Interviewer: The target is 6,7-dimethyl-8-ribityllumazine synthase: MGQTFEGHLVAEGLKVGIVVGRFNEFITSKLLGGAEDALRRHGASEADVDVAWVPGAFEIPFAAKKMAESGKYDAIITLGTVIRGSTPHFDYVCNEVAKGVGALNMSTGIPVIFGVLTTDTIEQAVERAGTKAGNKGWEAAAAAIEMANLSKELSK

The starting nanobody, numbered sequentially along its chain: QVQLVESGGGLVQAGGSLRLSCAASGFTISTHNFWWYRQAPGKEREWVAAINARGDNTWYADSVKGRFTISRDNAKNTVYLQMNSLKPEDTAVYYCNVLVRRRLTLFTDYWGQGTQVTVSA

This is the structural model for those sequences.
């Protein structure tokens, strides 16, 4: 019989870094609120969650890299909002952020969760930054908890 | 204790105007973003407008852009929604919302109890 490995949704004892873009702050602040709420509800201590604000989504991979390489965190959550028409060079920003975050998982060996909204309209972004059931930041934090714990199980 | 109390709703004919107020207590609004939402009977709550803490950025849903204006008066600890050119489709309960950092909670959404706006044809 093979083993089944699972990451439980228990954040007690986890250290988590969050990178959040300031551009479209009325949305990204709701994403951050959702992420912090999910961490708290799963047992994270306020003292174990660090937040770094960057100007916009394009700067997320740089800060996430610094946090991931510090050795202080079990997972990194990246939060941002990129809206077509309101974010210059929409396709460039979306591609660079996704590539940068994806690359960090491979190069650092710790989970770096992609919680960046990429939408065609403001209303779409607002809908995905709503209540905790429909909040992308909350979902990203839940994924971060699961992946941090799964990573520990796989490394035994 | 953080509280938000909406007022200024009522019955108005299409084409008319109303000004909603959101009076905040238990904190000073000067460092907080505010949102207005609305909920028509049988529908999900939908976003209407937002204003940042400084008051220099505002955002609006497409359905209200050009007709509604969000504003704030930090001295009165109050946020406003000026609603012009009202349509029957604007009929809803209007809620204000703020995201506040609390010592025991990193961030908490607070909602008012809402104020009814009814626009007759």
């Amino acid at each position: 019989m093979g083993q089944t490995f699972e990451g439980h949704l228990v954040a007690e004892g986890l250290k988590v870094g969050i990178v959040v873009g300031r551009f479209n702050e009325f949305i990204t602040s709701k994403l951050l609120g959702g992420a912090e709420d999910a961490l708290r509800r799963h047992g994270a201590s306020e003292a174990d969650v660090d937040v770094a604000w960057v100007p916009g989504a394009f700067e997320i991979p740089f800060a996430a890299k610094k946090m991931a390489e510090s050795g202080k965190y079990d997972a990194i959550i990246t939060l941002g909002t990129v809206i077509r028409g309101s974010t210059p060079h929409f396709d460039y920003v979306c591609n660079e952020v996704a590539k940068g975050v994806g690359a960090l998982n491979m190069s650092t060996g710790i989970p770096v969760i992609f919680g960046v909204l990429t939408t065609d309209t403001i209303e779409q972004a607002v809908e995905r930054a709503g209540t905790k059931a429909g909040n992308k930041g909350w979902e990203a934090a839940a994924a971060a908890i699961e992946m941090a714990n799964l990573s520990k199980e796989l490394s035994k | 204790q953080v509280q938000l109390v909406e007022s200024g709703g009522g019955l108005v004919q299409a084409g008319g105007s109303l000004r909603l107020s959101c009076a905040a207590s238990g904190f000073t609004i000067s460092t907080h973003n505010f949102w207005w939402y609305r909920q028509a009977p049988g529908k999900e709550r939908e976003w209407v407008a937002a204003i940042n803490a400084r008051g220099d950025n505002t955002w609006y849903a497409d359905s209200v852009k050009g007709r509604f204006t969000i504003s704030r008066d930090n001295a009165k600890n109050t946020v406003y929604l000026q609603m012009n050119s009202l349509k029957p489709e604007d009929t809803a309960v209007y809620y204000c919302n703020v995201l506040v950092r609390r010592r025991l909670t990193l961030f908490t959404d607070y909602w008012g109890q809402g104020t009814q706006v009814t626009v007759s044809a």

Designer: Nothing here is measured; every structure and every effect on binding is a model's prediction.

Interviewer: The first round changes the binder's alanine 50 to serine, asparagine 97 to histidine and threonine 105 to proline. Does binding get worse or better?

Designer: Far worse, most likely, so we keep the starting design. Ala50 in CDR2 lies against target Phe26, and Asn97 in CDR3 hydrogen-bonds to target Lys30. The variant has no reliable pose, so the cause is unclear.

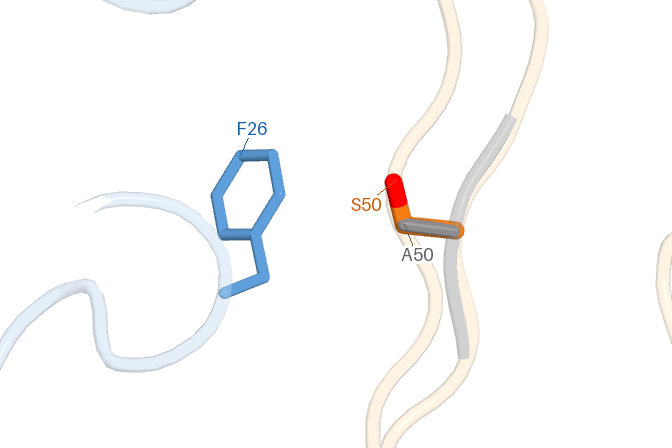
Alanine 50 to serine near Phe26, overlaid on the earlier pose, with the old side chain gray, the new orange and the target blue. Here and below, any dashes link polar atoms that lie close in one sampled model; some don't hold up in repeat predictions, and the text doesn't count them.

Interviewer: If we change leucine 99 to phenylalanine and threonine 105 to valine, do we lose affinity?

Designer: Yes, predicted affinity falls. In the starting design these CDR3 residues only graze the target, Leu99 at Ser29 and Lys30, Thr105 at Arg40 and Glu46. The variant cannot be placed confidently, leaving the drop unexplained.

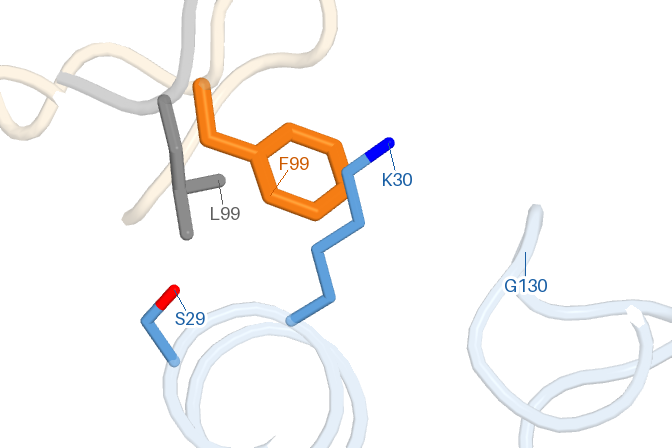
Leucine 99 to phenylalanine, with target Ser29, Lys30 and Gly130.

Interviewer: Is binding worse or better with leucine 106 to serine and phenylalanine 107 to glutamate?

Designer: Neither; it is predicted to be about the same, and the edits are not kept. Position 107 gives up its packing on target Leu32, Gly33 and Glu36, while 106 remains peripheral. Binder Arg103 and Leu104 pick up contacts, which may compensate.

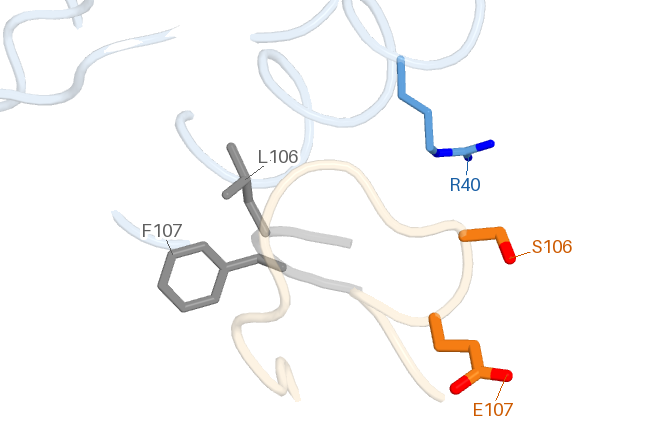
Leucine 106 to serine and phenylalanine 107 to glutamate near target Arg40, with the old binder overlaid on the new pose.

Interviewer: Would you expect threonine 105 to isoleucine and aspartate 109 to threonine to destabilise the complex?

Designer: Yes, it is likely much less stable, and no dependable pose emerges. Asp109 in CDR3 forms a salt bridge with target Lys30. Neutral threonine cannot replace that charge, a plausible cause, though isoleucine may contribute.

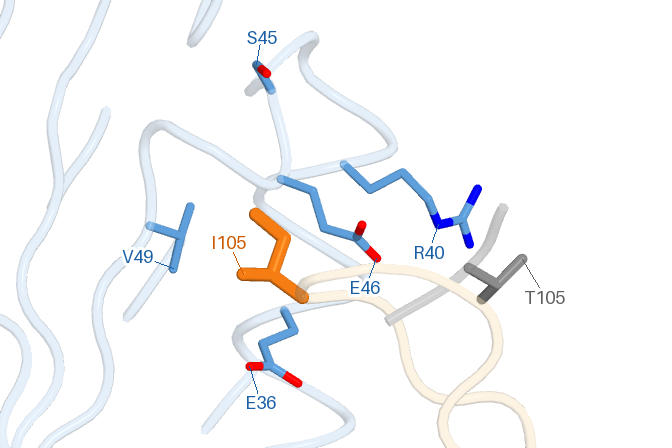
Threonine 105 to isoleucine on the earlier pose, near target Glu36, Arg40 and Glu46.

Interviewer: Suppose the best design so far acquires leucine 99 to aspartate, phenylalanine 107 to tyrosine and aspartate 109 to lysine. Which way does binding move?

Designer: Sharply downward, most likely, again with an uncertain pose. Lysine at 109 would put a positive charge beside target Lys30, so repulsion may replace the salt bridge. The other edits could also matter.

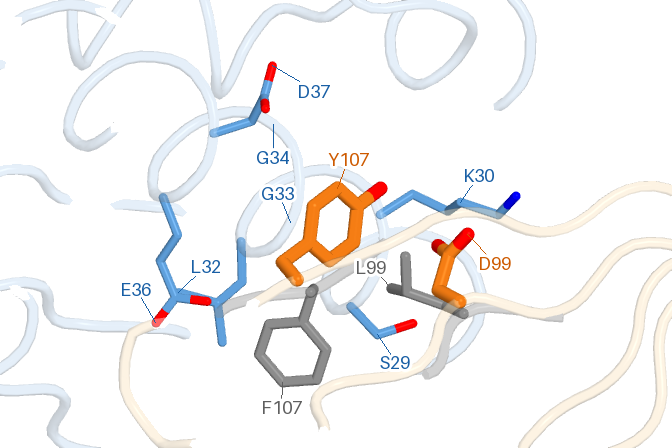
Phenylalanine 107 to tyrosine and leucine 99 to aspartate on the earlier pose, near target Lys30, Leu32 and Glu36.

Interviewer: Does binding get worse or better with arginine 54 to glycine, threonine 105 to arginine and leucine 106 to phenylalanine?

Designer: Far better, most likely, making this the best design so far. Leu106 only brushed target Glu46, whereas Phe106 packs against Glu36, Arg40, Glu46 and Val49. A flat ring can lie along the carbon stems of charged side chains, which may explain the fit. Arg105 also rests on Glu46 and hydrogen-bonds to it through the backbone. Binder Asn33 gains a hydrogen bond to target Glu25, and Phe107 a backbone one to Glu36. Position 54 in CDR2 has no lasting contact either way, and no single edit can take the credit.

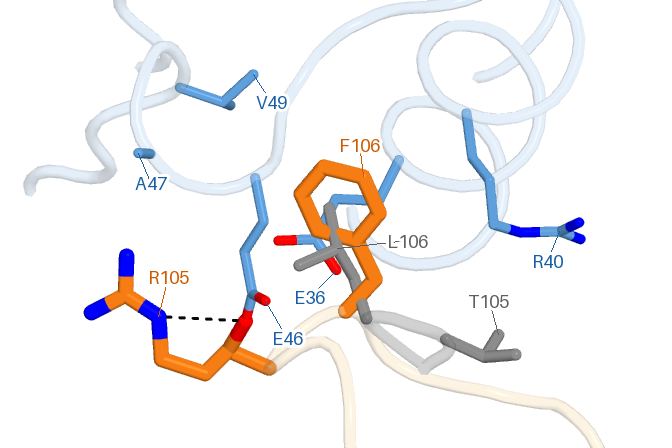
Leucine 106 to phenylalanine and threonine 105 to arginine, with target Glu36, Arg40, Glu46 and Val49.

Interviewer: If we now change phenylalanine 106 to leucine and phenylalanine 107 to glutamine, do we lose affinity?

Designer: Yes, modelled affinity falls steeply. Leucine no longer reaches target Val49, and Gln107 loses both the packing on Leu32 and the backbone bond to Glu36. The loop appears less firmly seated.

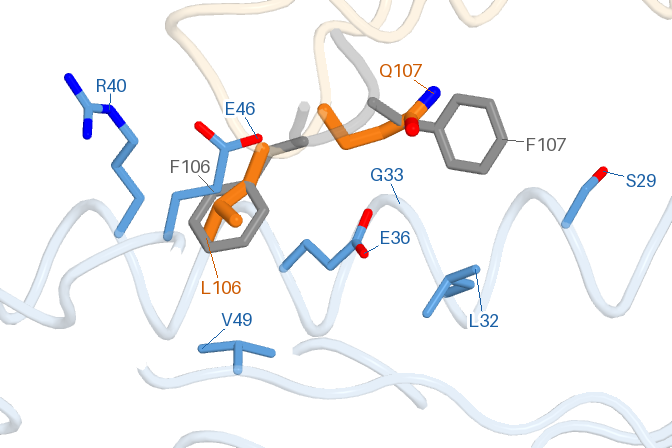
Phenylalanine 106 to leucine and phenylalanine 107 to glutamine, with target Leu32, Glu36 and Val49.

Interviewer: Is binding worse or better with asparagine 33 to alanine and phenylalanine 106 to aspartate?

Designer: Far worse, by prediction. Alanine in CDR1 cannot keep the hydrogen bond to target Glu25. Asp106 loses its hold on the target, perhaps repelled by Glu36 and Glu46, and neighbouring Arg105 and Phe107 lose contacts too.

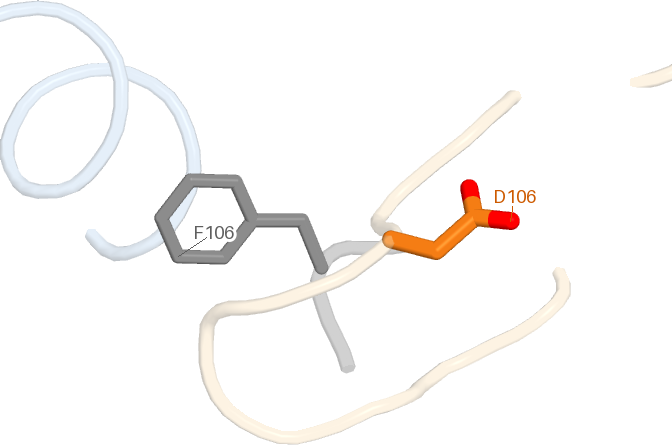
Phenylalanine 106 to aspartate, with the old binder overlaid on the new pose.

Interviewer: Would you expect asparagine 57 to arginine and phenylalanine 107 to serine to destabilise the complex?

Designer: No, it is likely stabilised, and both edits carry forward. Ser107 gives up packing on target Leu32 but keeps the backbone bond to Glu36 and adds a second hydrogen bond there. A small hydroxyl seems well suited to that carboxylate. Binder Leu99 loses contact with target Lys30. Position 57 in CDR2 stays clear of the target, though an indirect effect is possible.

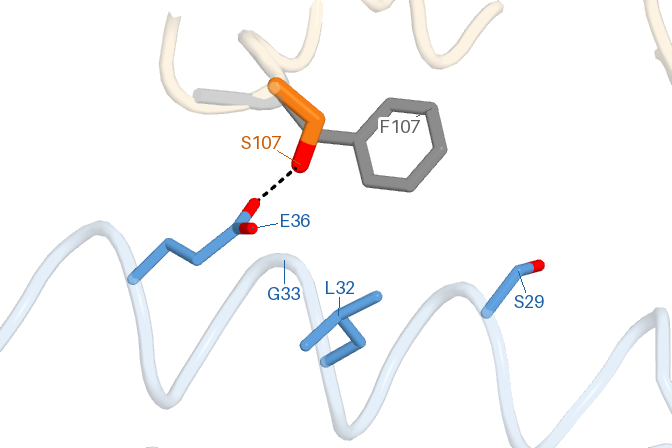
Phenylalanine 107 to serine, with target Leu32, Gly33 and Glu36.

Interviewer: If the best design so far acquires histidine 32 to tyrosine and leucine 104 to glutamine, which way does binding move?

Designer: Upward, most likely, so we keep both. The contacts don't explain it. Position 32 in CDR1 makes no stable contact, 104 in CDR3 still only skims target Glu46, and binder Trp35 even loses a hydrogen bond to the backbone of target Phe26.

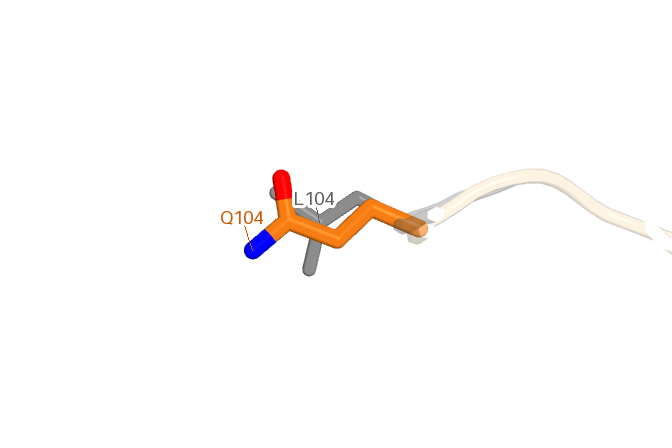
Leucine 104 to glutamine in close-up.

Interviewer: Does binding get worse or better with tryptophan 35 to leucine and asparagine 97 to arginine?

Designer: Much worse, most likely, with no trustworthy pose. Trp35 in CDR1 covers target Phe26 and Lys30, and leucine offers less surface. Arginine would also replace a hydrogen-bond partner of Lys30 with a like charge. Either could be responsible.

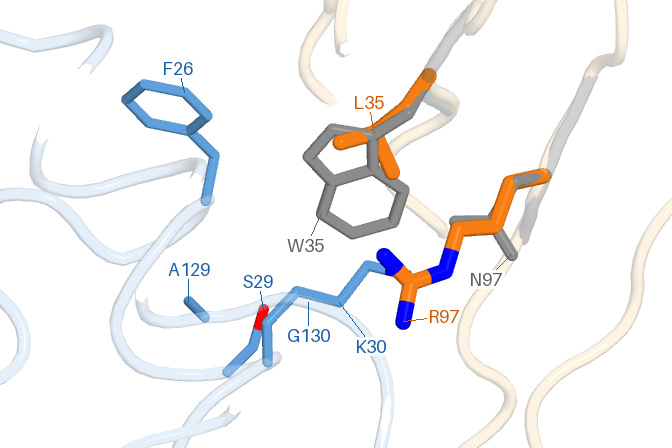
Tryptophan 35 to leucine and asparagine 97 to arginine on the earlier pose, near target Phe26 and Lys30.

Interviewer: If we change leucine 99 to phenylalanine and phenylalanine 106 to tyrosine, do we lose affinity?

Designer: Yes, a large loss is predicted. Position 99 shifts from target Ser29 to Lys30 while still touching Gly33. Tyr106 loses Arg40 and the backbone bond that Phe106 now makes to Glu46. Binder Arg105 loses its salt bridge to Glu46, and Asn33 its bond to Glu25. Either larger side chain might be displacing the loop.

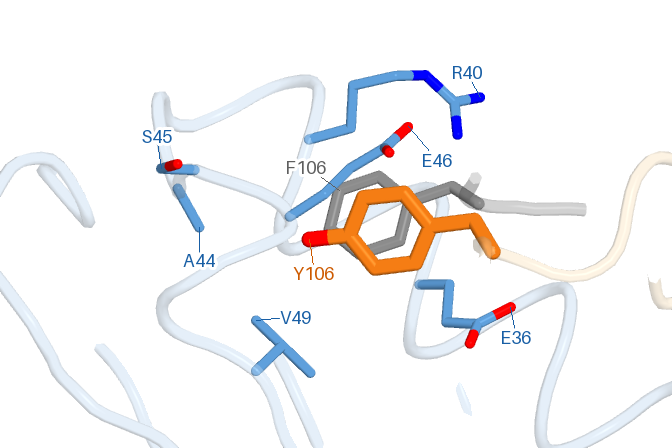
Phenylalanine 106 to tyrosine, with target Glu36, Arg40, Glu46 and Val49.

Interviewer: Is binding worse or better with arginine 57 to glutamine and phenylalanine 106 to leucine?

Designer: Far worse, the model predicts. Leucine again misses target Val49, and both the backbone bond and Arg105's salt bridge to Glu46 disappear. Since position 57 stays off the target, losing the ring is the likelier cause.

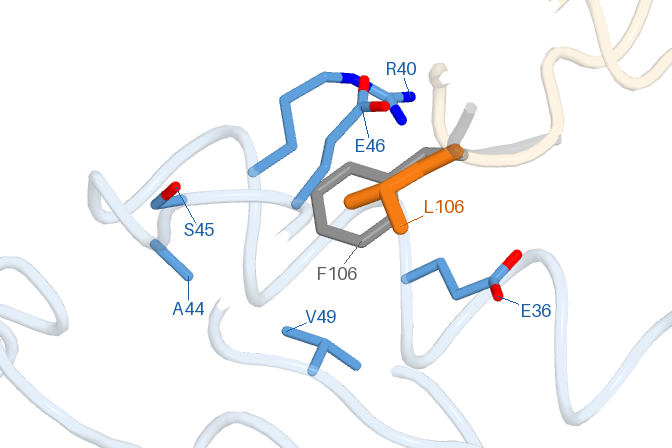
Phenylalanine 106 to leucine, with target Arg40, Glu46 and Val49.

Interviewer: Would you expect arginine 101 to lysine, phenylalanine 106 to tryptophan and serine 107 to aspartate to destabilise the complex?

Designer: Yes, likely by a lot. Arg101 in CDR3 packs on target Leu32 and forms a salt bridge with Glu36; lysine does neither, despite its charge. Asp107 puts a negative charge beside Glu36. Trp106 covers the same residues as phenylalanine, but its backbone bond and Arg105's salt bridge to Glu46 are gone, so coverage alone seems insufficient.

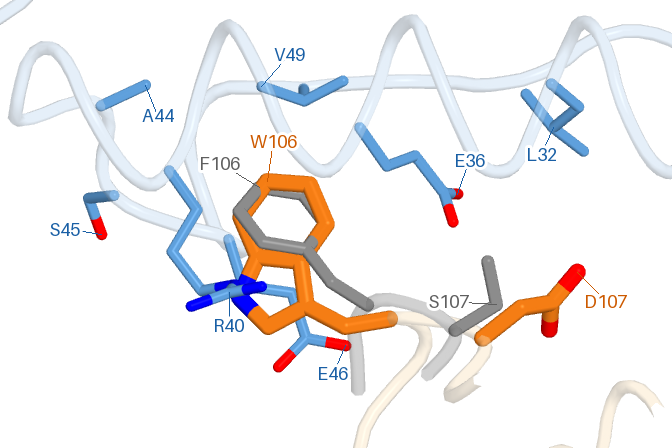
Phenylalanine 106 to tryptophan and serine 107 to aspartate, with target Glu36, Arg40 and Glu46.

Interviewer: Suppose the best design so far acquires phenylalanine 106 to arginine and serine 107 to tyrosine. Where does binding go?

Designer: Far downward, most likely. Arg106 loses target Glu46 and Val49 and sits near the like charge of Arg40. Tyr107 adds packing on Ser29, Leu32 and Gly33 but lacks serine's extra hydrogen bond, and the added surface apparently cannot compensate.

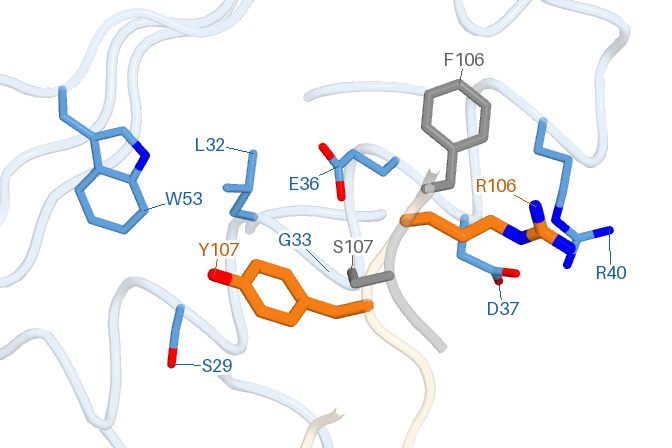
Phenylalanine 106 to arginine and serine 107 to tyrosine, with target Leu32, Glu36 and Arg40.

Interviewer: Does binding get worse or better with leucine 99 to glutamine, phenylalanine 106 to alanine and serine 107 to leucine?

Designer: Worse, most likely. Ala106 touches only target Glu36, and Arg105 lets go of Glu46. Gln99 gains hydrogen bonds to target Ser29, while Leu107 trades serine's extra bond for packing on Ser29, Leu32 and Gly33. Those gains may cushion the loss.

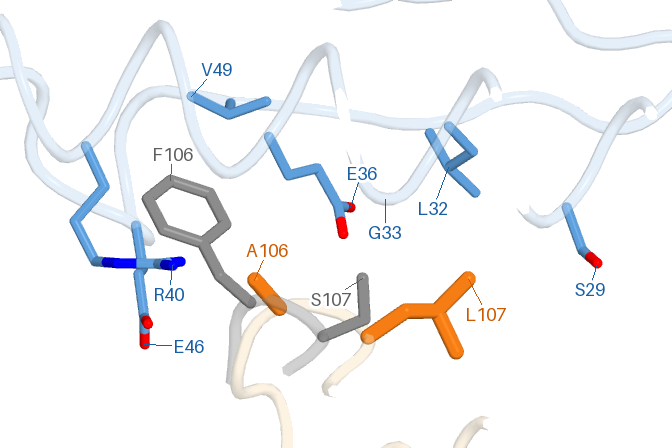
Phenylalanine 106 to alanine and serine 107 to leucine, with target Ser29, Leu32 and Glu36.

Interviewer: If we change tryptophan 35 to glutamate and tryptophan 59 to valine, do we lose affinity?

Designer: Yes, computed affinity drops heavily. Glu35 hardly reaches target Phe26 and Lys30. Val59 in CDR2 still meets Phe26 and adds Ile122, but framework Trp47 loses Ile122. Stripping two large rings from this hydrophobic patch probably costs more than the new contacts return.

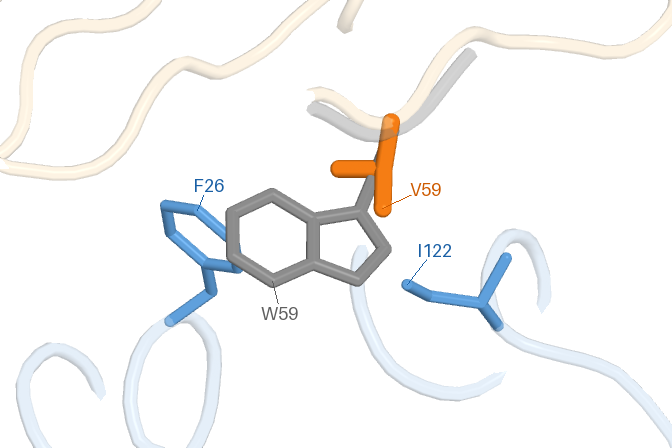
Tryptophan 59 to valine, with target Phe26 and Ile122.

Interviewer: Is binding worse or better with asparagine 33 to serine, tryptophan 35 to threonine and asparagine 97 to tyrosine?

Designer: It is predicted to be far worse, and the pose is unresolved. The original residues hold target Glu25, Phe26 and Lys30, so these edits may loosen several neighbouring anchors at once.

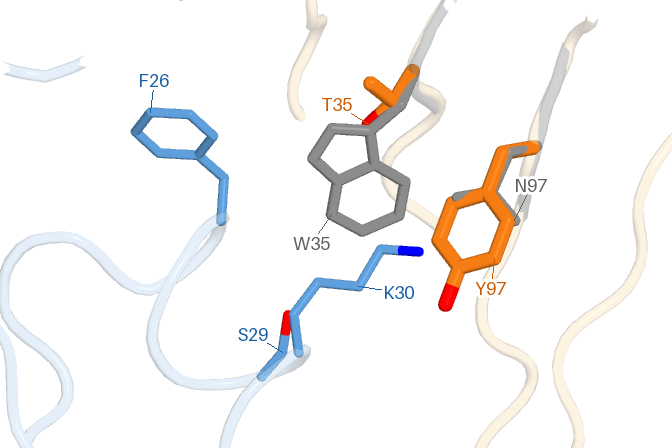
Asparagine 97 to tyrosine and tryptophan 35 to threonine on the earlier pose, near target Phe26 and Lys30.

Interviewer: Which design is best overall?

Designer: The one from round ten, with a confidently modelled interface and far better predicted binding than the start. It carries Tyr32, Gly54, Arg57, Gln104, Arg105, Phe106 and Ser107: QVQLVESGGGLVQAGGSLRLSCAASGFTISTYNFWWYRQAPGKEREWVAAINAGGDRTWYADSVKGRFTISRDNAKNTVYLQMNSLKPEDTAVYYCNVLVRRRQRFSTDYWGQGTQVTVSA

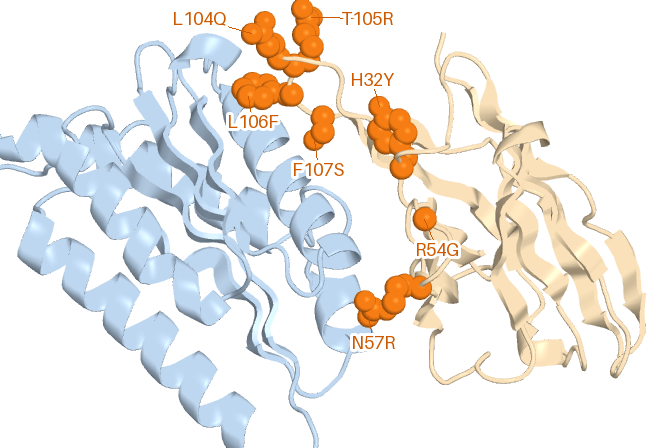
The final complex, with the target pale blue, the binder pale orange and side chains that differ from the start as orange spheres.

Interviewer: What does this target want from a binder?

Designer: The predictions favor hydrophobic cover for target Phe26, from binder Trp35, Ala50 and Trp59, with Trp47 against target Ile122, Glu123 and Val126. They favor complementary partners for the target's charges: Asn33 for Glu25, Asn97 and Asp109 for Lys30, Arg101 and a small hydroxyl at 107 for Glu36, and Arg105 for Glu46. At 106 they favor phenylalanine, spanning target Glu36, Arg40, Glu46 and Val49. Every variant replacing it fares worse, even with another aromatic, though always alongside other edits.

With the same caution, they argue against shrinking Trp35, enlarging Asn97, removing the charge of Asp109, or placing like charges beside target Lys30, Glu36 or Arg40.